Recognition of a Thalassotalea acetyltransferase by a helical minibinder

The target was a GNAT family N-acetyltransferase from Thalassotalea, or possibly one domain of it.

Target sequence: MSDFFIETADKSDKKAIQRFYKQQRYSARFLGDDMTYLVRDNQDIIASVIISFKDSHSFLHALVVAECWQHQGLATKLLIECQKHYPRLICFCAPELSPLYTKNGFTAVSLIDLPEDLQLRFKAYRKNHELVPMIWRHCE

Starting binder, 68 residues: MSEEEREVLASMTEEEREFLLEWLKAYQREDNKKAFKLAKEARRKGSRRYKIIAAAAFKVARELEASR

Predicted complex (target, then binder):
């Protein structure tokens, strides 16, 4: 099995990233300052995650691995890459994905423990999704 | 640690060492604003060297926490 490298996306990758998320039927929004980390097989994006910065927090979202590439450690590789750049990460995850995040050092928190902006964002997201807020910190 | 990683760390310029130190400070202080700024700076420079340096900062920060 080939080793996969994590790339940091730049502006030239925007169209390819949007196409990837559309192909995976995932609604991802790109903000101008967002950081995106990718895995490619040749020229094709096969996994991606987005980090948004808001109110002193790094919000990890849109962690998606193409279906035929799942269960090969790519999600874990992307999470570890983010942990190398950000000393604290917050995410909203589907409950069935909680084991992935927990194995990588995230812990579930209650909504009230989130910063106010992320509380509002969580409420907006959960209108259409069942989600669990989780936090990772490098010091734990 | 790969041979490339060792070569990069052994050959850091003064600017690269300052980047490493600022990254370590961001981790120690849990300063996400600084970390995000540094991540954008590394992306703008487009260098694999800065990715390796950030990974080294992460490893050092974890070792310091483990020794407490």
């Amino acid at each position: 099995m080939s080793d996969f490298f994590i790339e940091t996306a730049d502006k030239s990758d925007k169209k390819a990233i949007q196409r990837f998320y559309k192909q995976q039927r995932y609604s991802a929004r790109f903000l101008g300052d967002d950081m995106t980390y990718l895995v490619r097989d040749n020229q094709d994006i096969i996994a991606s995650v987005i980090i948004s910065f808001k109110d002193s927090h790094s919000f990890l979202h849109a962690l998606v691995v193409a279906e035929c590439w799942q269960h090969q450690g790519l999600a874990t590789k992307l999470l570890i890459e983010c942990q190398k750049h950000y000393p604290r990460l917050i995410c909203f995850c589907a409950p069935e994905l909680s084991p992935l995040y927990t194995k990588n050092g995230f812990t579930a928190v209650s909504l009230i423990d989130l910063p106010e902006d992320l509380q509002l964002r969580f409420k907006a997201y959960r209108k259409n999704h069942e989600l669990v807020p989780m936090i990772w910190r490098h010091c734990e | 640690m790969s041979e490339e990683e060792r070569e990069v760390l052994a050959s850091m310029t003064e600017e690269e060492r300052e980047f490493l130190l600022e990254w370590l400070k961001a981790y120690q202080r849990e300063d996400n604003k600084k970390a995000f700024k540094l991540a954008k700076e590394a992306r703008r420079k487009g260098s694999r060297r800065y990715k390796i340096i950030a990974a080294a900062a992460f490893k050092v920060a974890r070792e310091l926490e483990a020794s407490r």

The site centred on the target's helix end and adjoining loop, Q83 to P87. Around it lay D33 to M35, F53, R88 and the C-terminal stretch from W136 onward. The structures and outcomes below all came from computational prediction, and binding was never measured. Each mutant was compared with the baseline, the best design up to that point. Replaced residues belong to the binder, and the partners they touch to the target.

1. E30→R + K33→A. Loop residue E30 formed salt bridges with the target's R88 and R137, and K33, in helix 3, lay against F53. The mutant was predicted to bind worse and could not be placed reliably. An arginine facing two arginines was plausibly repelled, although shortening K33 may also have mattered.

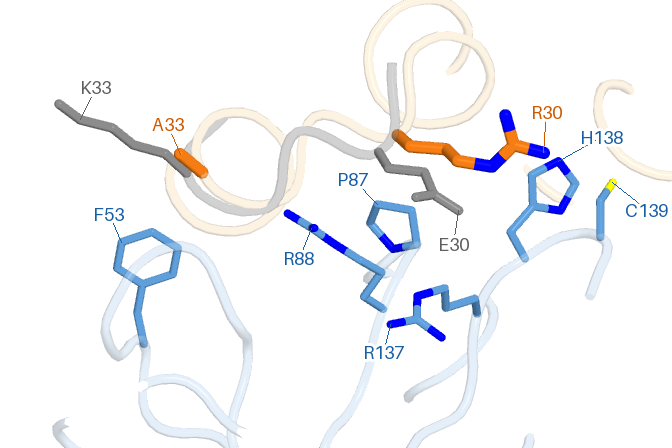
E30→R + K33→A near target F53, R88 and R137, with old side chains gray, new ones orange and target residues blue. In every panel, a dashed line is a polar contact in that particular model; some don't hold up in repeat predictions, and the text doesn't count them.

2. K33→I + F58→L. K33 touched F53, while F58, in helix 4, rested on the target's Q83, K84 and W136. This pair came out far behind in the prediction, with no dependable binding geometry. Branched aliphatic groups may have been poor substitutes for a flexible chain and a flat ring.

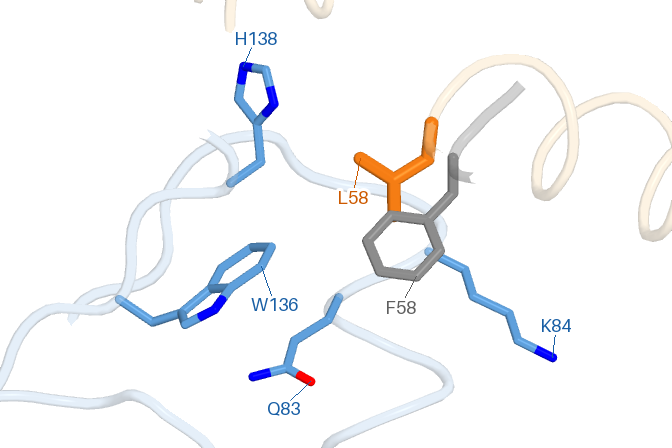
F58→L beside target Q83, K84, W136 and H138.

3. Y27→K + K40→Y + E65→M. Y27, in helix 2, hydrogen-bonded to the target backbone from Q83 to Y86 and also touched P87 and H138. K40 paired with the target's D33, and E65 met H138 and C139. The combination was predicted to be strongly deleterious, and its position was uncertain. It removed a salt bridge and put a charge in place of a central ring, either of which could have been costly.

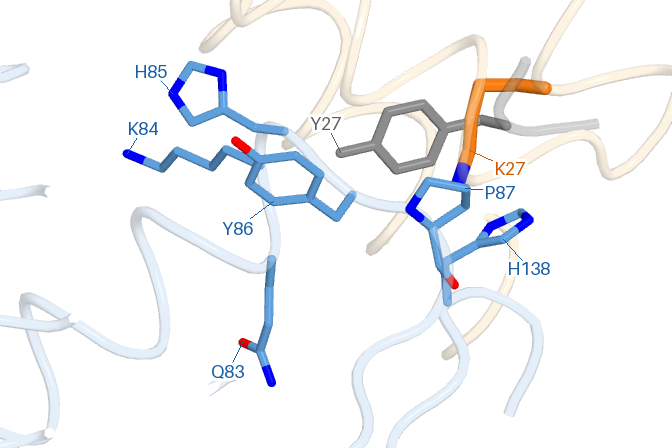
Y27→K laid onto the earlier design's pose, with target Q83 to P87 and H138.

4. Y27→R + F58→D. The two rings covered the target's Q83 to P87 stretch, W136 and H138. Exchanging them was expected to hurt greatly, and no trustworthy complex emerged. Charged groups were probably hard to bury where aromatic surfaces had been.

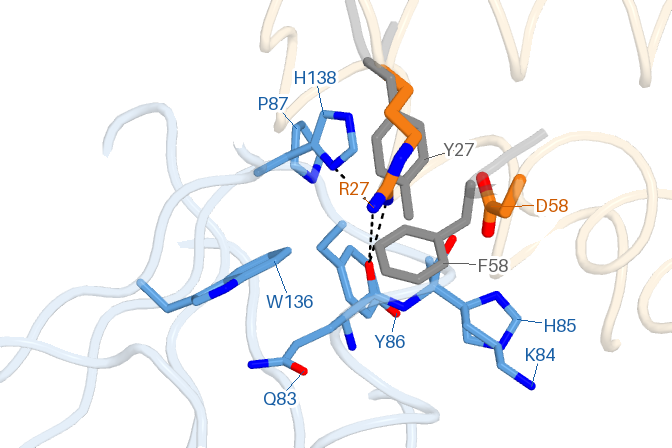
Y27→R + F58→D near target Q83 to P87, W136 and H138.

5. Y27→M + F36→H. Y27 bonded to the target backbone, and F36, in helix 3, lay among D33 to M35, I51 to F53 and Y86. The mutant was predicted to bind better and became the baseline. M27 gave up the hydrogen bonds but stayed against Y86, P87 and H138. H36 still touched F53 and gained hydrogen bonds to D33 and Y86. A small polar ring may have suited this partly polar pocket, though the two contributions could not be separated.

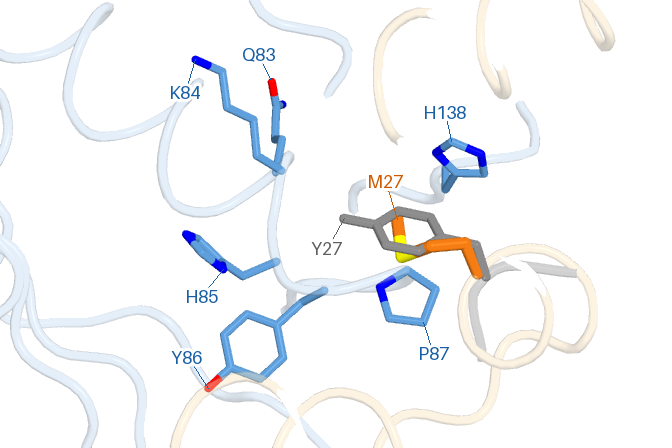
Y27→M with target Q83 to P87 and H138.

6. E30→A + H36→Y. E30 paired with the target's R88 and R137, and H36 bonded to D33 and Y86. The prediction put this mutant far behind. A30 only grazed P87, while Y36 kept a bond to the D33 backbone but lost those to the D33 and Y86 side chains. Giving up polar partners at both positions was the likely cost.

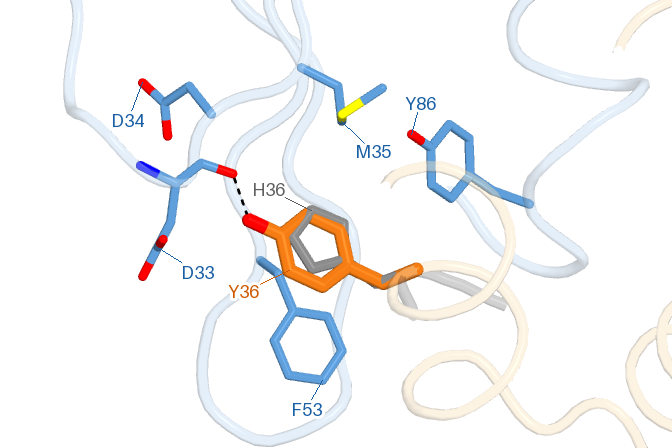
H36→Y among target D33, D34, M35, F53 and Y86.

7. W23→F + K33→R. W23, in helix 2, leaned on the target's H85, and K33 on F53. The pair was predicted to be neutral and was not kept. Both new residues retained those partners, as might be expected of conservative replacements, although binder N32 lost a bond to the R88 backbone.

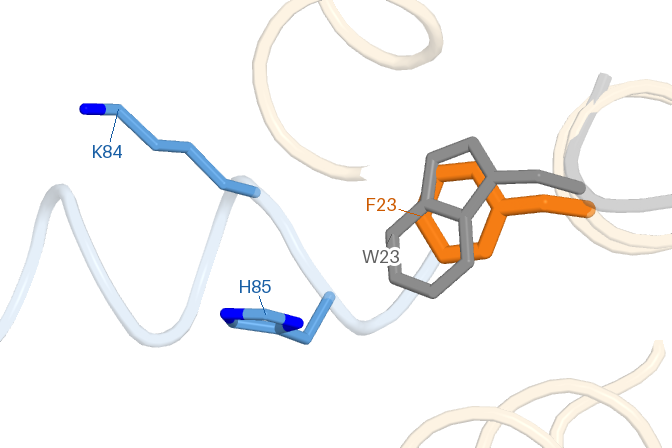
W23→F beside target K84 and H85.

8. A35→I + A61→E. A35, in helix 3, sat against the target's Y86 and P87, while A61, in helix 4, brushed H138. The mutant was predicted to bind much worse, and its placement was unresolved. Position 35 may have had room for little more than a methyl group, but the added glutamate could not be ruled out.

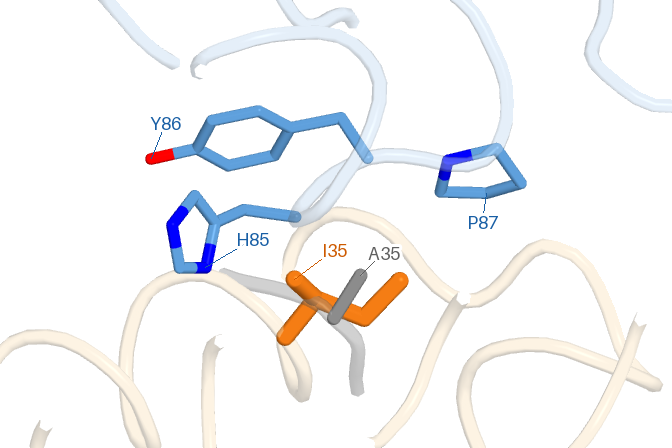
A35→I beside target H85, Y86 and P87.

9. N32→G + A35→N. N32, in helix 3, hydrogen-bonded to the backbone of the target's S56 and R88, and A35 met Y86 and P87. These replacements were expected to hurt badly, and yielded no reliable structure for the complex. Glycine had no side chain to make those bonds, and asparagine may have crowded position 35.

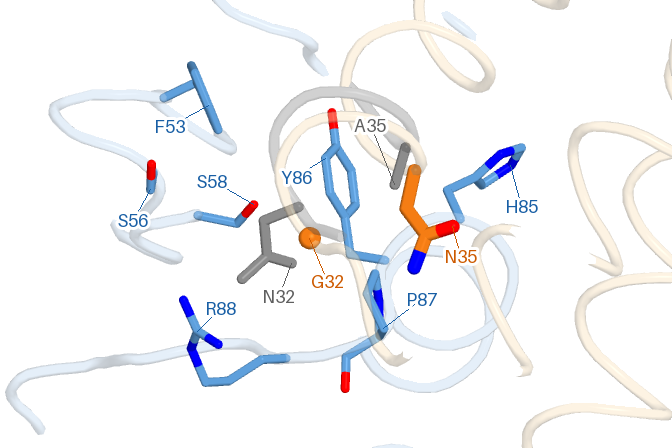
N32→G + A35→N laid onto the earlier design's pose, near target S56, S58, Y86, P87 and R88.

10. M27→A + N32→Q. M27 covered the target's Y86, P87 and H138, while N32 bonded to S56 and R88. The mutant came out behind in the prediction. A27 made only a backbone hydrogen bond to H138, and Q32 bonded to the S58 backbone instead of the former partners. Lost nonpolar contact and an overlong amide were both plausible causes.

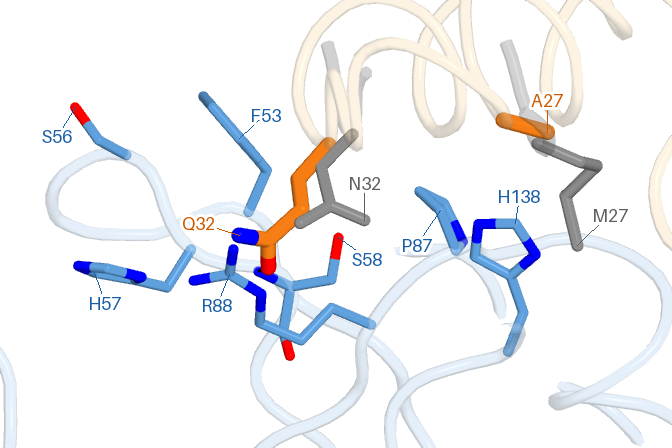
M27→A + N32→Q near target S56, H57, S58, P87, R88 and H138.

11. E30→P + A35→E. E30 engaged the target's R88 and R137, and A35 adjoined Y86 and P87. The pair was predicted to be severely deleterious, leaving the binding mode in doubt. Proline removed the salt bridges and constrained the loop, while glutamate probably brought unwelcome bulk and charge to a close contact.

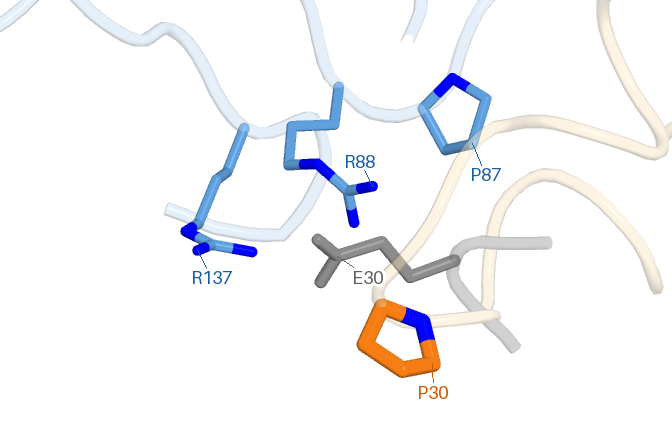
E30→P laid onto the earlier design's pose, with target P87, R88 and R137.

12. R43→Q + F58→G. R43, in helix 3, touched the target's T8 and M35 and bonded to the D34 backbone. F58 lay over Q83, K84 and H138. The mutant was predicted to bind worse. Q43 kept T8 and M35 and bonded to the A9 backbone, but G58 scarcely reached K84, and binder K40 lost its salt bridge to D33. The missing ring may have contributed, although the complex still formed in the model without it.

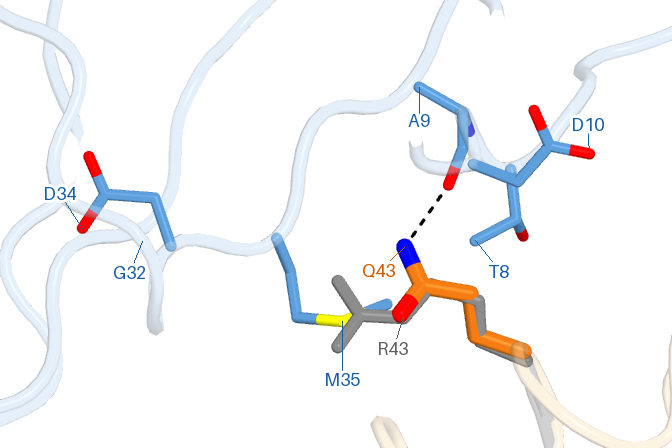
R43→Q near target T8, A9, D34 and M35.

13. W23→M + Q28→L + E65→W. W23 touched the target's H85. Q28, in helix 2, skimmed C139, and E65, in helix 4, rested against it. Together the replacements were expected to help, and all were carried forward. M23 and W65 kept the same partners, and L28 had no consistent one. Elsewhere, binder A39, R48 and K51 gained contacts with Y86, F5 and E7, respectively. These changes did not clearly explain the gain.

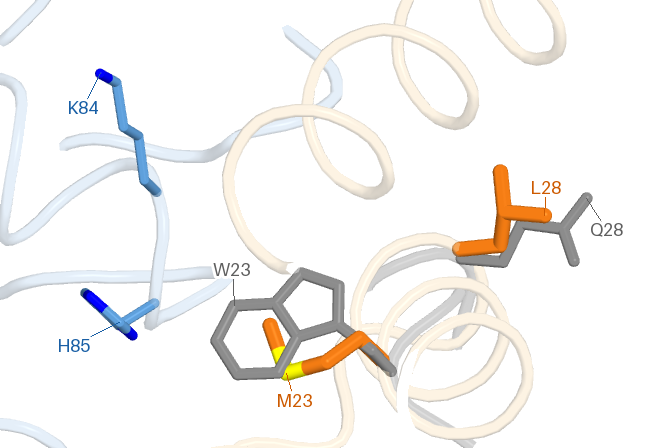
W23→M + Q28→L, with target K84 and H85.

14. A54→L + A55→D. Both alanines lay in helix 4, A54 just reaching the target's K84 and H85, and A55 touching K84. The mutant came out ahead in the prediction and became the baseline. L54 settled against K84 and H85, and D55 formed a salt bridge with K84, while binder contacts with F5, E7 and T8 were lost in part. The pair seemed to exploit both aspects of lysine, its hydrocarbon stem and its charged tip.

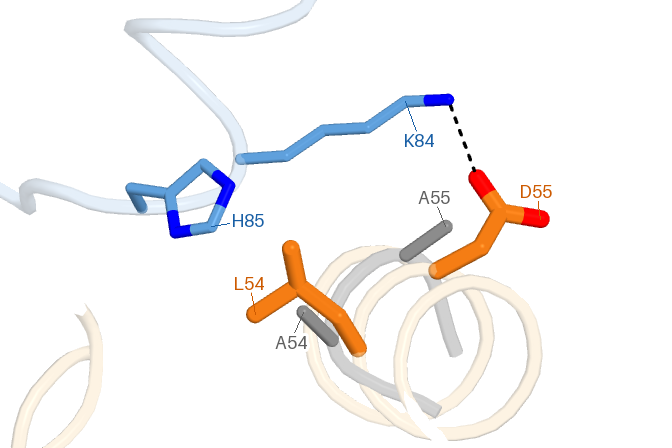
A54→L + A55→D beside target K84 and H85.

15. N32→Y + K33→H. N32 bonded to the target's S58 and to the backbone of S56 and R88, and K33 touched F53. Binding was predicted to be far worse, with no credible placement. A tyrosine ring probably could not reproduce the short amide's bonds, while the histidine's part remained unknown.

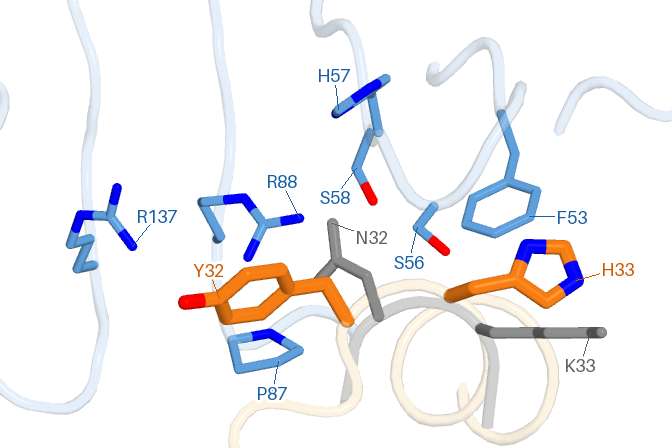
N32→Y + K33→H laid onto the earlier design's pose, near target F53, S56, S58 and R88.

16. E30→K + N32→R + F58→L. E30 paired with the target's R88 and R137, N32 bonded to S56, S58 and R88, and F58 covered Q83, K84, W136 and H138. The set was predicted to be highly deleterious, and its orientation was indeterminate. New positive charges beside the target's arginines suggested repulsion, possibly compounded by loss of the ring.

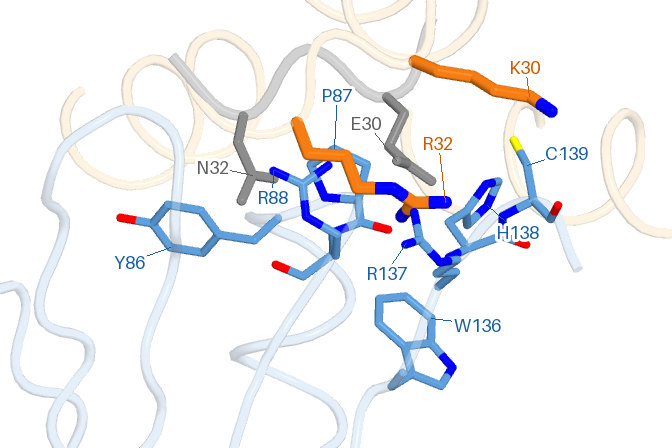
E30→K + N32→R laid onto the earlier design's pose, near target P87, R88 and R137.

17. A26→L + K40→L. A26, in helix 2, lightly touched the target's P87, and K40 formed a salt bridge with D33. The mutant fell far behind in the prediction and could not be positioned with confidence. Leucine could not pair with the aspartate, and may have been too large at position 26.

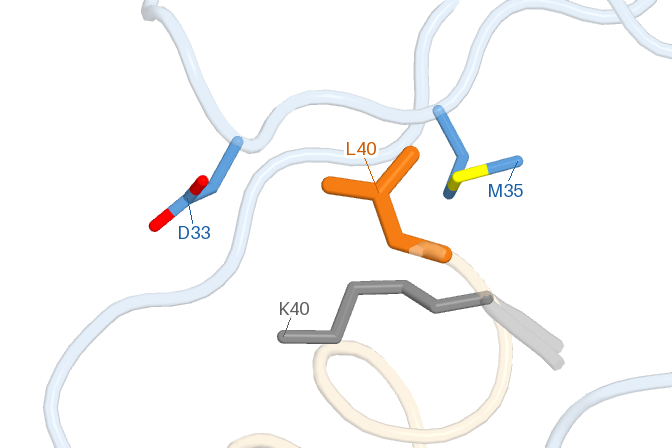
K40→L beside target D33 and M35.

The best design was mutant 14, which carried W23→M + Y27→M + Q28→L + F36→H + A54→L + A55→D + E65→W. It was predicted to bind far better than the starting binder, with a confidently modelled interface.

Final sequence: MSEEEREVLASMTEEEREFLLEMLKAMLREDNKKAHKLAKEARRKGSRRYKIILDAAFKVARELWASR

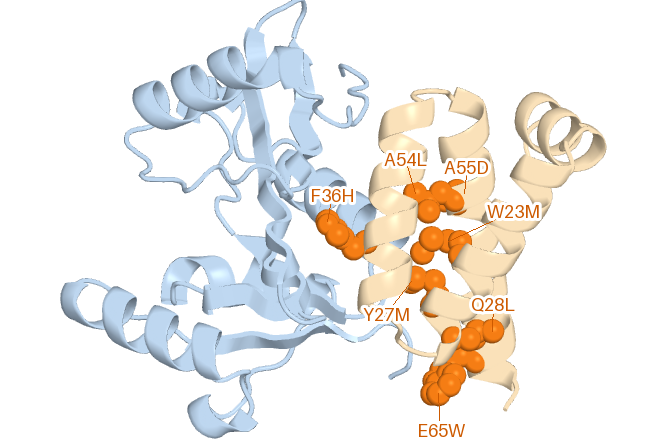
The final complex, with the target pale blue, the binder pale orange and side chains that differ from the start as orange spheres.

Because replacements always came in groups, the preferences at single positions remained inferences. The predictions favored a binder that surrounded the target's K84 to R88 stretch with nonpolar contacts and matched the nearby charges. At binder position 27 this meant methionine against Y86, P87 and H138, with a small alanine at 35 and a phenylalanine ring at 58. Leucine at 54 and aspartate at 55 suited K84. The favored polar anchors were glutamate at 30 for R88 and R137, asparagine at 32 for S56, S58 and R88, histidine at 36 for D33 and Y86, and lysine at 40 for D33. Position 23 accepted tryptophan, phenylalanine or methionine, and position 33 lysine or arginine. The predictions disfavored mutants with positive charge at 27, 30 or 32, larger residues at 35, tyrosine at 36, or loss of the acid at 30, the short amide at 32, the lysine at 40 or the ring at 58.